Mutational analysis of a minibinder against an HPF/RaiA family protein

A phenylalanine on a β-strand is the most distinctive residue of the binding site on the target, an HPF/RaiA family ribosome-associated protein from Holophagaceae. The site also spans neighboring strands, an arginine-rich helix and a hydrophobic C-terminal segment. All structures and outcomes here are computed, and none comes from an experiment.

Target sequence: MKILLKSLGFNAGEALHQHAVSRLGSALEHWGDRLEGAVVRIMDANGPRGGVDKVCSIQIALPHRAFVVVTAAASDYYAAVDLAIHRACRATARAIGRLAQTKGRGGSWPLAAFE

Starting binder sequence: MSNKEVKKEIKKLFKEIEEILKNDGEDSAEDESDRVSELLNLIAEFAKKSKEIRKFFKKEVKKYRKKYKDKKYFVLHIEILEDKLKEVEN

Backbone model:
Amino acid sequence: MKILLKSLGFNAGEALHQHAVSRLGSALEHWGDRLEGAVVRIMDANGPRGGVDKVCSIQIALPHRAFVVVTAAASDYYAAVDLAIHRACRATARAIGRLAQTKGRGGSWPLAAFE
Amino acid sequence: MSNKEVKKEIKKLFKEIEEILKNDGEDSAEDESDRVSELLNLIAEFAKKSKEIRKFFKKEVKKYRKKYKDKKYFVLHIEILEDKLKEVEN
């Protein structure tokens, strides 16, 4: 699975990059080919001032051009990434469940509204 | 749906995302996060309708980027929408 990391407004080091790619890849591994890729976006909203100012977004590509997005915030980049990964796993499971339900029946899922 | 109707729906979707992000802030509940994902998917699909809709979409994104330049969660969602627009134009 392809995982792209984008750092917005700062230069992420190799350690943070490896942490994000390795941890997300392992967390989503059991989905196999049903996941088409992921983009991790990381931002330091306030610079070195501290507090809860590190934000991580994870976007996961699903079949039929669907995708999920989660966000998490923490005072530390690694903590924000870990929380976002946890949320991504849960959101992916819910979204895949909804896609399977839509395939088996007509539904109110957003993409079905484009028929 | 006409282009006029699609533009109206896009404005409604942006307004709903705006309300969710204002109310829940940076640490939204999972239900609200799922709804935001649904809204972003709908907006991305509407952008496929025509060049006129994509032009309108870019205008709305620019407006919201100015309005919420200091809101971290909104900025991230704006980035996602901009990237999706580039994909659709290819």

The 90-residue binder meets the site mainly through helices 2 and 4. Each design adds one binder mutation to the current lead, initially the starting binder, and is compared with that lead.

Design 1. L40M alters a leucine in binder helix 2 that rests against target F67 and V69. The predicted effect on binding is favorable, and this design becomes the current lead. M40 retains F67 but not V69, while binder S37 gains contact with target V68 and binder V75 leaves target M43. The flexible methionine may fit the aromatic ring more easily than a branched leucine does, letting the helix settle against the strand.

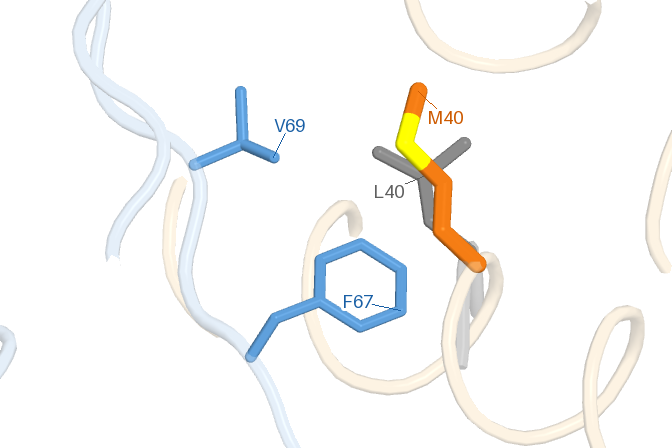
L40M beside target F67 and V69, with the old side chain in gray, the new one in orange and target residues in blue. Only one of the repeated predictions is pictured each time, with dashes for its possible hydrogen bonds; some don't hold up in repeat predictions, and the text doesn't count them.

Design 2. D83L replaces a helix 4 aspartate that forms salt bridges with target K6 and R41. Predicted affinity for the variant goes down, and D83 is retained. Leucine only grazes R41, and several contacts elsewhere lapse, including that of binder S37 with target V68. The likely cost is leaving two positive side chains on the target's sheet without their negative partner.

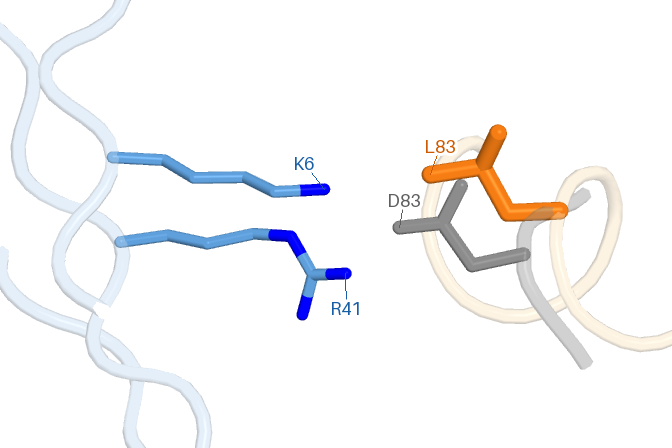
D83L with target K6 and R41.

Design 3. E45I changes a helix 2 glutamate that has no persistent target contact in the current lead. The mutation is predicted to leave binding essentially unchanged and is not kept. I45 lies against target P110, and binder Y73 reaches target A73. The added nonpolar contact may be too peripheral to matter.

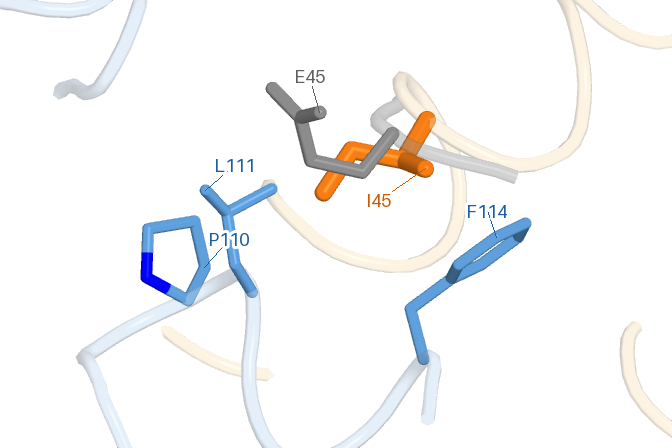
E45I near target P110, L111 and F114.

Design 4. S33A removes the hydroxyl of a helix 2 serine that hydrogen-bonds to the backbone of target V69. Predicted affinity is about the same, so serine stays. Alanine makes only glancing contact with V69. The hydrogen bond may be worth little, or alanine's preference for helices may offset its loss.

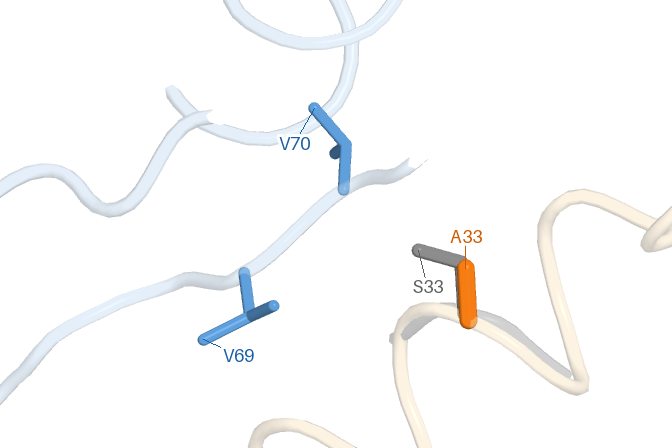
S33A with target V69 and V70.

Design 5. D27Y replaces an aspartate, in the loop before helix 2, that pairs with target R87. The computed effect is neutral for binding, and the current lead stands. Tyrosine finds no lasting partner on the target. The lost salt bridge thus appears dispensable, perhaps because water competes well for charges at the edge of an interface.

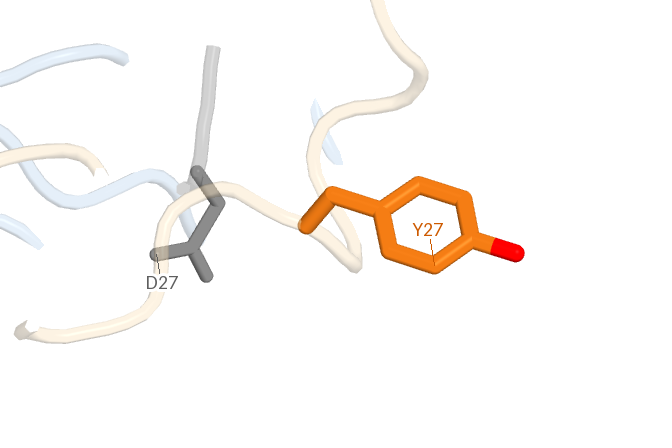
D27Y, with the old binder superimposed on the new pose and no target residue near enough to be drawn.

Design 6. E30P substitutes a helix 2 glutamate that lies against target R90 and R94 and forms salt bridges with both. The variant is predicted to preserve affinity and is not adopted. Proline merely brushes R94, while binder Y73 gains a hydrogen bond to the backbone of target A73 and binder V75 returns to target M43. These gains may compensate, or the salt bridges may contribute little. Proline is also usually tolerated in a helix's first turn.

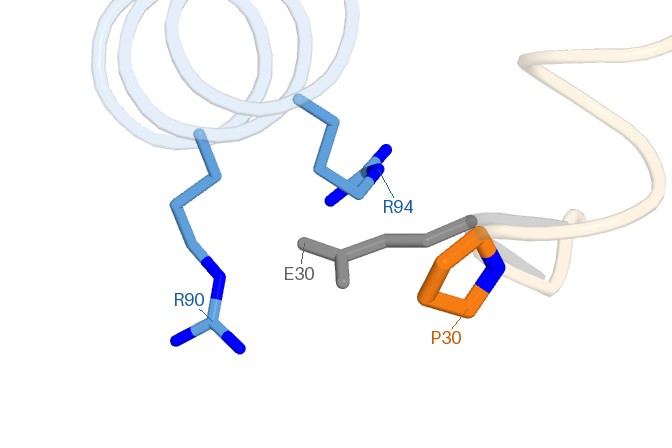
E30P with target R90 and R94.

Design 7. K72P changes a lysine near the start of helix 4 that touches target M43 and A45 and hydrogen-bonds to the backbone of target D44. The modelled effect on binding is favorable, making L40M/K72P the current lead. Proline gives up the hydrogen bond, keeps M43 and A45, and adds V55. Binder A44, V75 and I80 also gain contacts with target F67, M43 and Q59, respectively. The compact ring probably suits this nonpolar patch and may stiffen the start of the helix.

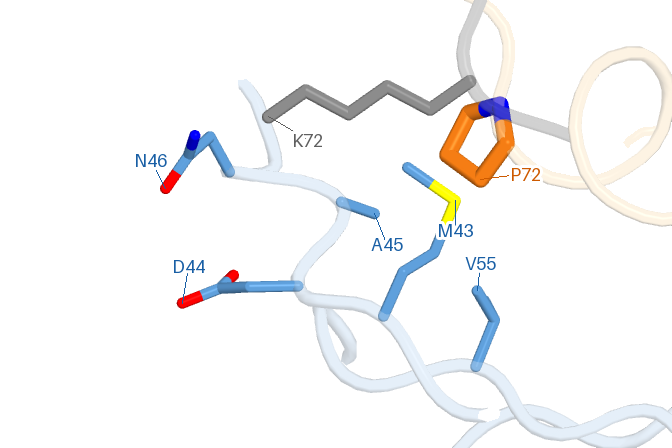
K72P among target M43, D44, A45, N46 and V55.

Design 8. K48I replaces a helix 2 lysine that sits close to the like charge of target R65. Predicted affinity stays about level, and the mutation is set aside. Isoleucine rests on R65 and binder I80 gains target F67, while binder E45 loses a contact with target F114. The repulsion was probably weak, since long, flexible side chains can turn their charges toward solvent.

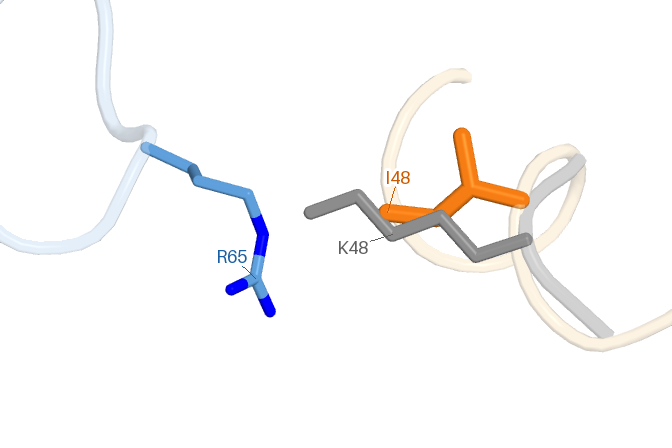
K48I beside target R65.

Design 9. Y73M exchanges a helix 4 tyrosine that covers target V55 and T71. Binding is expected to remain much as it was, and tyrosine is retained. Methionine touches the same two residues, although binder E45 loses target F114. This part of the sheet seems to accept nonpolar bulk without requiring an aromatic ring.

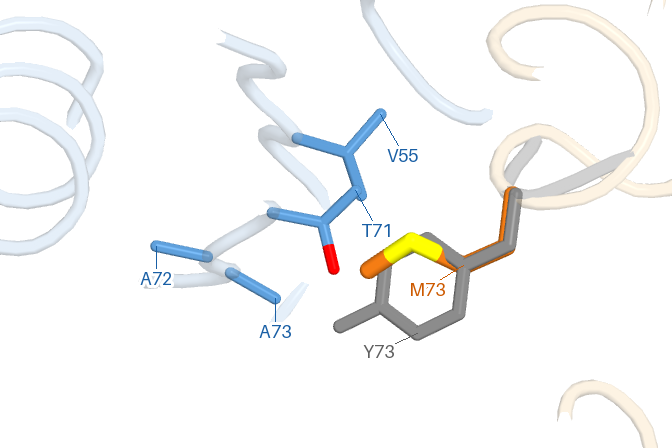
Y73M with target V55, T71, A72 and A73.

Design 10. N41H alters a helix 2 asparagine that hydrogen-bonds to the backbone of target F67 and contacts F67 and P110. Predicted affinity is compromised, so N41 stays. Histidine bonds to the backbone of R65 instead and lies along R65, A66 and F67. Binder A44, E45 and I80 lose target F67, F114 and Q59, respectively. The small amide probably matches the strand edge at F67 in a way that the bulkier ring cannot.

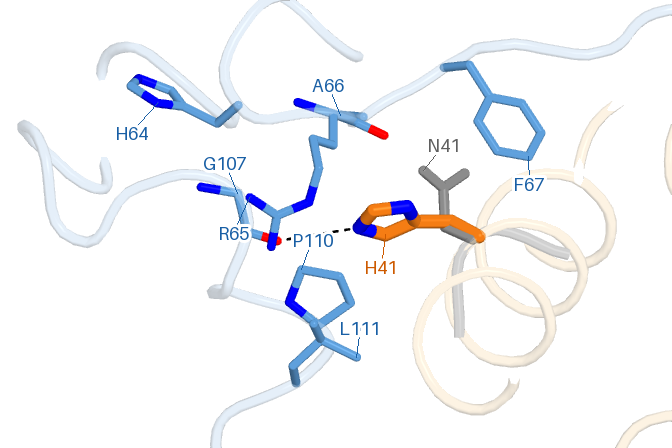
N41H with target H64, R65, A66, F67, G107, P110 and L111.

Design 11. L42F enlarges a helix 2 leucine that touches target A113. The prediction is neutral for binding, and the current lead is unchanged. Phenylalanine reaches P110 as well as A113, and binder Y73 hydrogen-bonds to the backbone of target A73. The target's C-terminal segment appears to have room for the ring without rewarding it.

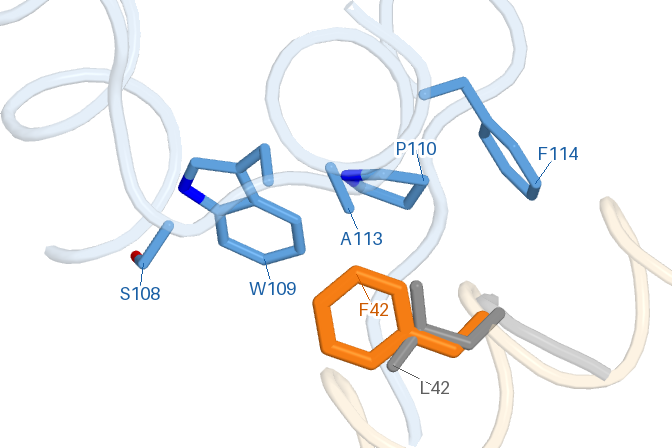
L42F near target S108, W109, P110, A113 and F114.

Design 12. E79Q removes the charge of a helix 4 glutamate that rests on target L8. The variant is computed to preserve affinity and is not carried forward. Glutamine only skims L8 and R41, while binder L76 picks up L8 and binder I80 loses target Q59. Unlike D83, this glutamate has no salt bridge to lose, which may explain the tolerance.

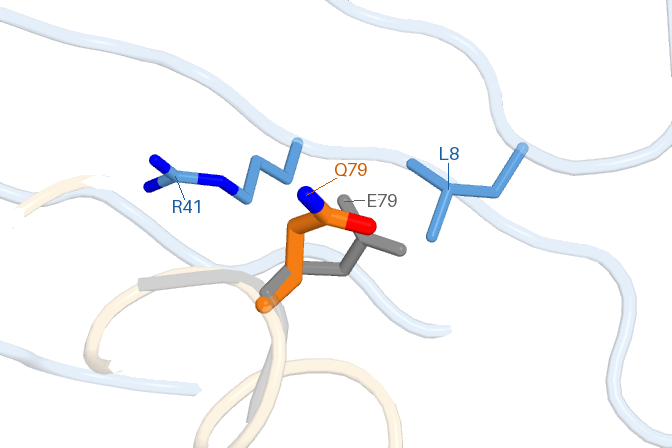
E79Q with target L8 and R41.

Design 13. E38F places an aromatic ring at a helix 2 position that has no stable target contact. No appreciable effect on binding is predicted, and glutamate stays. F38 spreads over target W109, P110, A113 and F114, but binder A44, E45 and P72 lose target F67, F114 and V55, respectively. Gains on the C-terminal segment may be offset by poorer seating on the sheet.

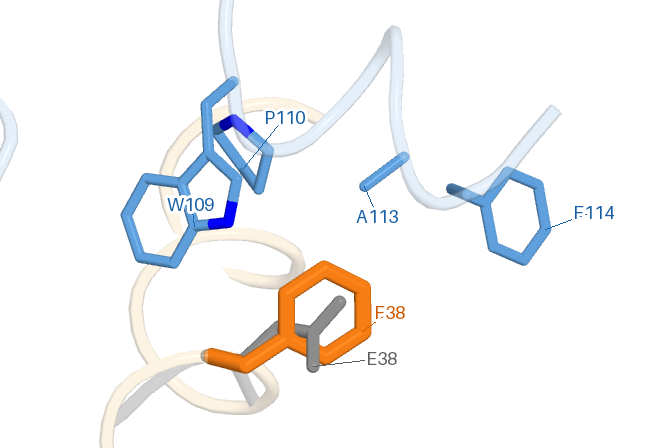
E38F with target W109, P110, A113 and F114.

Design 14. L76I changes the branching of a helix 4 leucine that sits on target R41, M43, V55 and S57. Predicted affinity holds roughly steady, and leucine is kept. Isoleucine trades M43 for C56, and binder H77 gains target T71, while binder A44, P72 and I80 each lose a contact. Either aliphatic shape seems to cover this part of the sheet adequately.

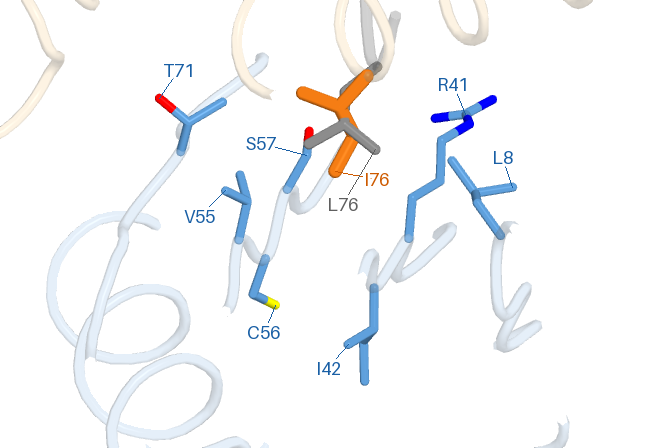
L76I among target L8, R41, I42, V55, C56, S57 and T71.

Design 15. Y73L shortens the binder tyrosine that lies over target V55 and T71. The mutation is predicted to leave binding about the same and is not adopted. Leucine keeps only T71, and binder A44 loses target F67. Together with Y73M, this suggests that neither the ring nor its reach to V55 is essential.

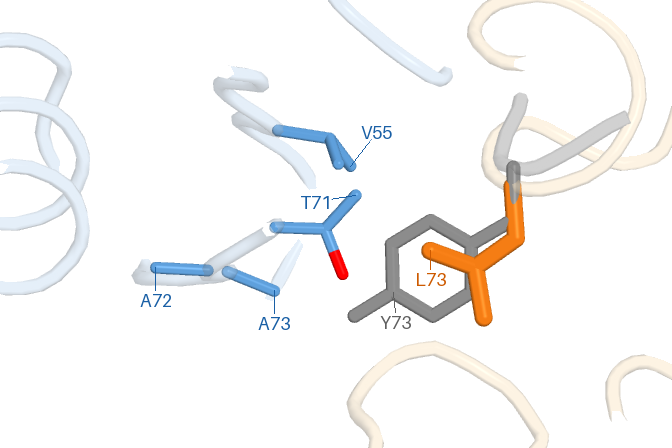
Y73L with target V55, T71, A72 and A73.

Design 16. E30D shortens the helix 2 glutamate that pairs with target R90 and R94. Computed affinity is essentially unaltered, and the current lead stands. Aspartate keeps both salt bridges; elsewhere, binder S33 bonds to the backbone of target V69 and binder E26 touches target V52. Since proline is tolerated too, position 30 appears permissive in both length and charge.

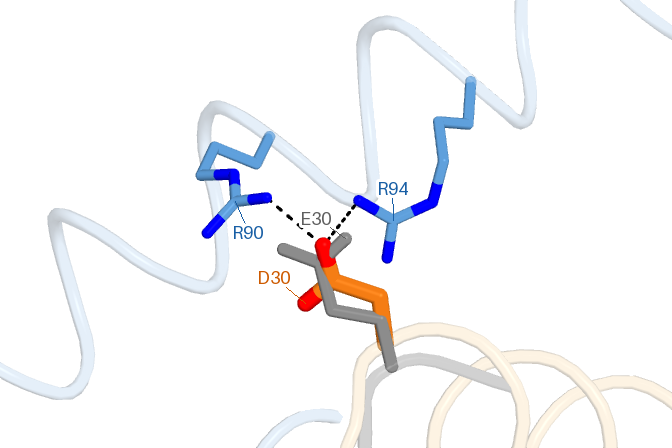
E30D with target R90 and R94.

Design 17. F57L replaces a helix 3 phenylalanine that makes no sustained contact with the target. The predicted effect is favorable for binding, and L40M/F57L/K72P becomes the current lead. Leucine also stays clear of the target, so the contacts do not explain the gain. A change in packing among the binder's own helices is one possibility.

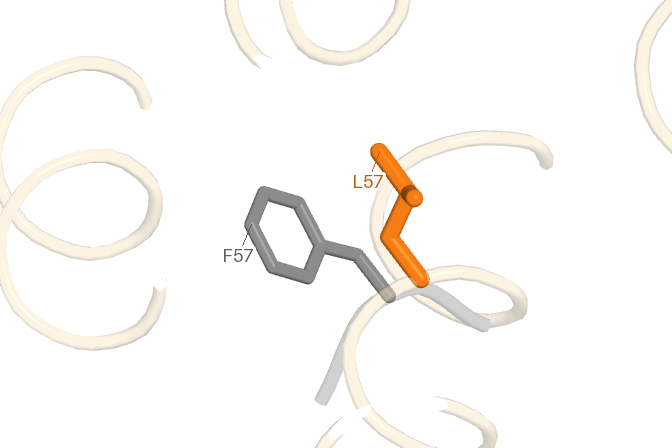
F57L, with no target residue near enough to be drawn.

Design 18. V75I extends a helix 4 valine that touches target M43. The variant is predicted to preserve affinity, and valine remains. Isoleucine keeps the M43 contact, and binder Y73 gains target A73. The extra carbon apparently adds little to a contact that valine already makes.

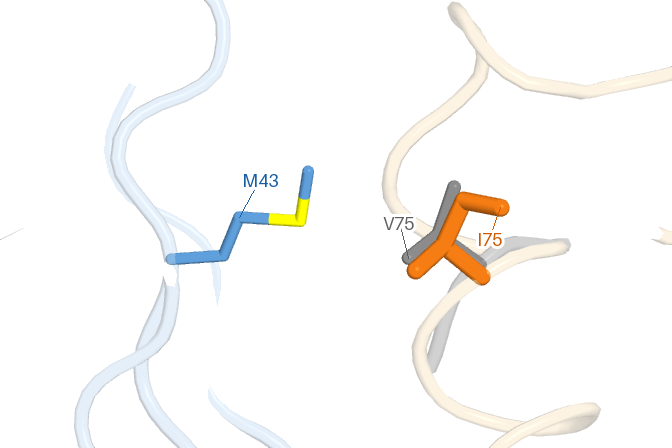
V75I beside target M43.

The best design overall is L40M/F57L/K72P. It is predicted to bind far better than the starting binder, and its interface is modelled with confidence.

Final binder sequence: MSNKEVKKEIKKLFKEIEEILKNDGEDSAEDESDRVSELMNLIAEFAKKSKEIRKFLKKEVKKYRKKYKDKPYFVLHIEILEDKLKEVEN

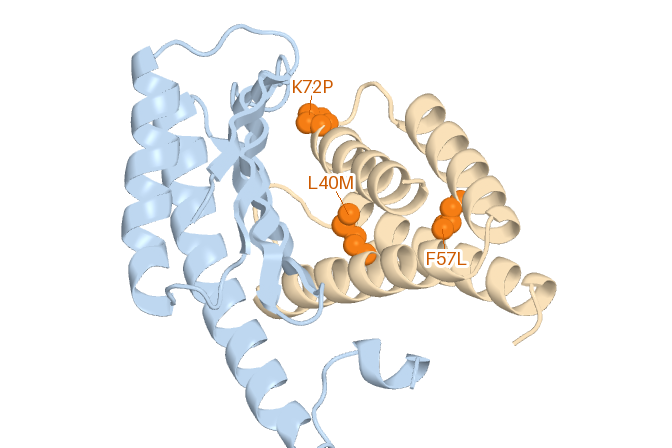
The final complex, with the target in pale blue, the binder in pale orange and the side chains that differ from the start as orange spheres.

The predictions favor a binder that fits the target's sheet closely. At target F67, they favor methionine over leucine at binder position 40, and an asparagine at 41 that bonds to the strand backbone. Target K6 and R41 call for an acidic partner at 83. The patch formed by target M43, A45 and V55 suits proline at 72, with nonpolar side chains at 73, 75 and 76 whose exact shape matters less. Away from the interface, leucine is preferred to phenylalanine at 57.

The changes to avoid, by these predictions, are trading the charge at 83 for leucine and putting histidine at 41. Extra hydrophobic contact with the target's C-terminal segment or R65 brings no predicted gain. The salt bridges from binder positions 27 and 30 to the arginine-rich helix can each be given up separately, whereas those from binder D34 to target R94 and R98 persist in the final model and remain untested.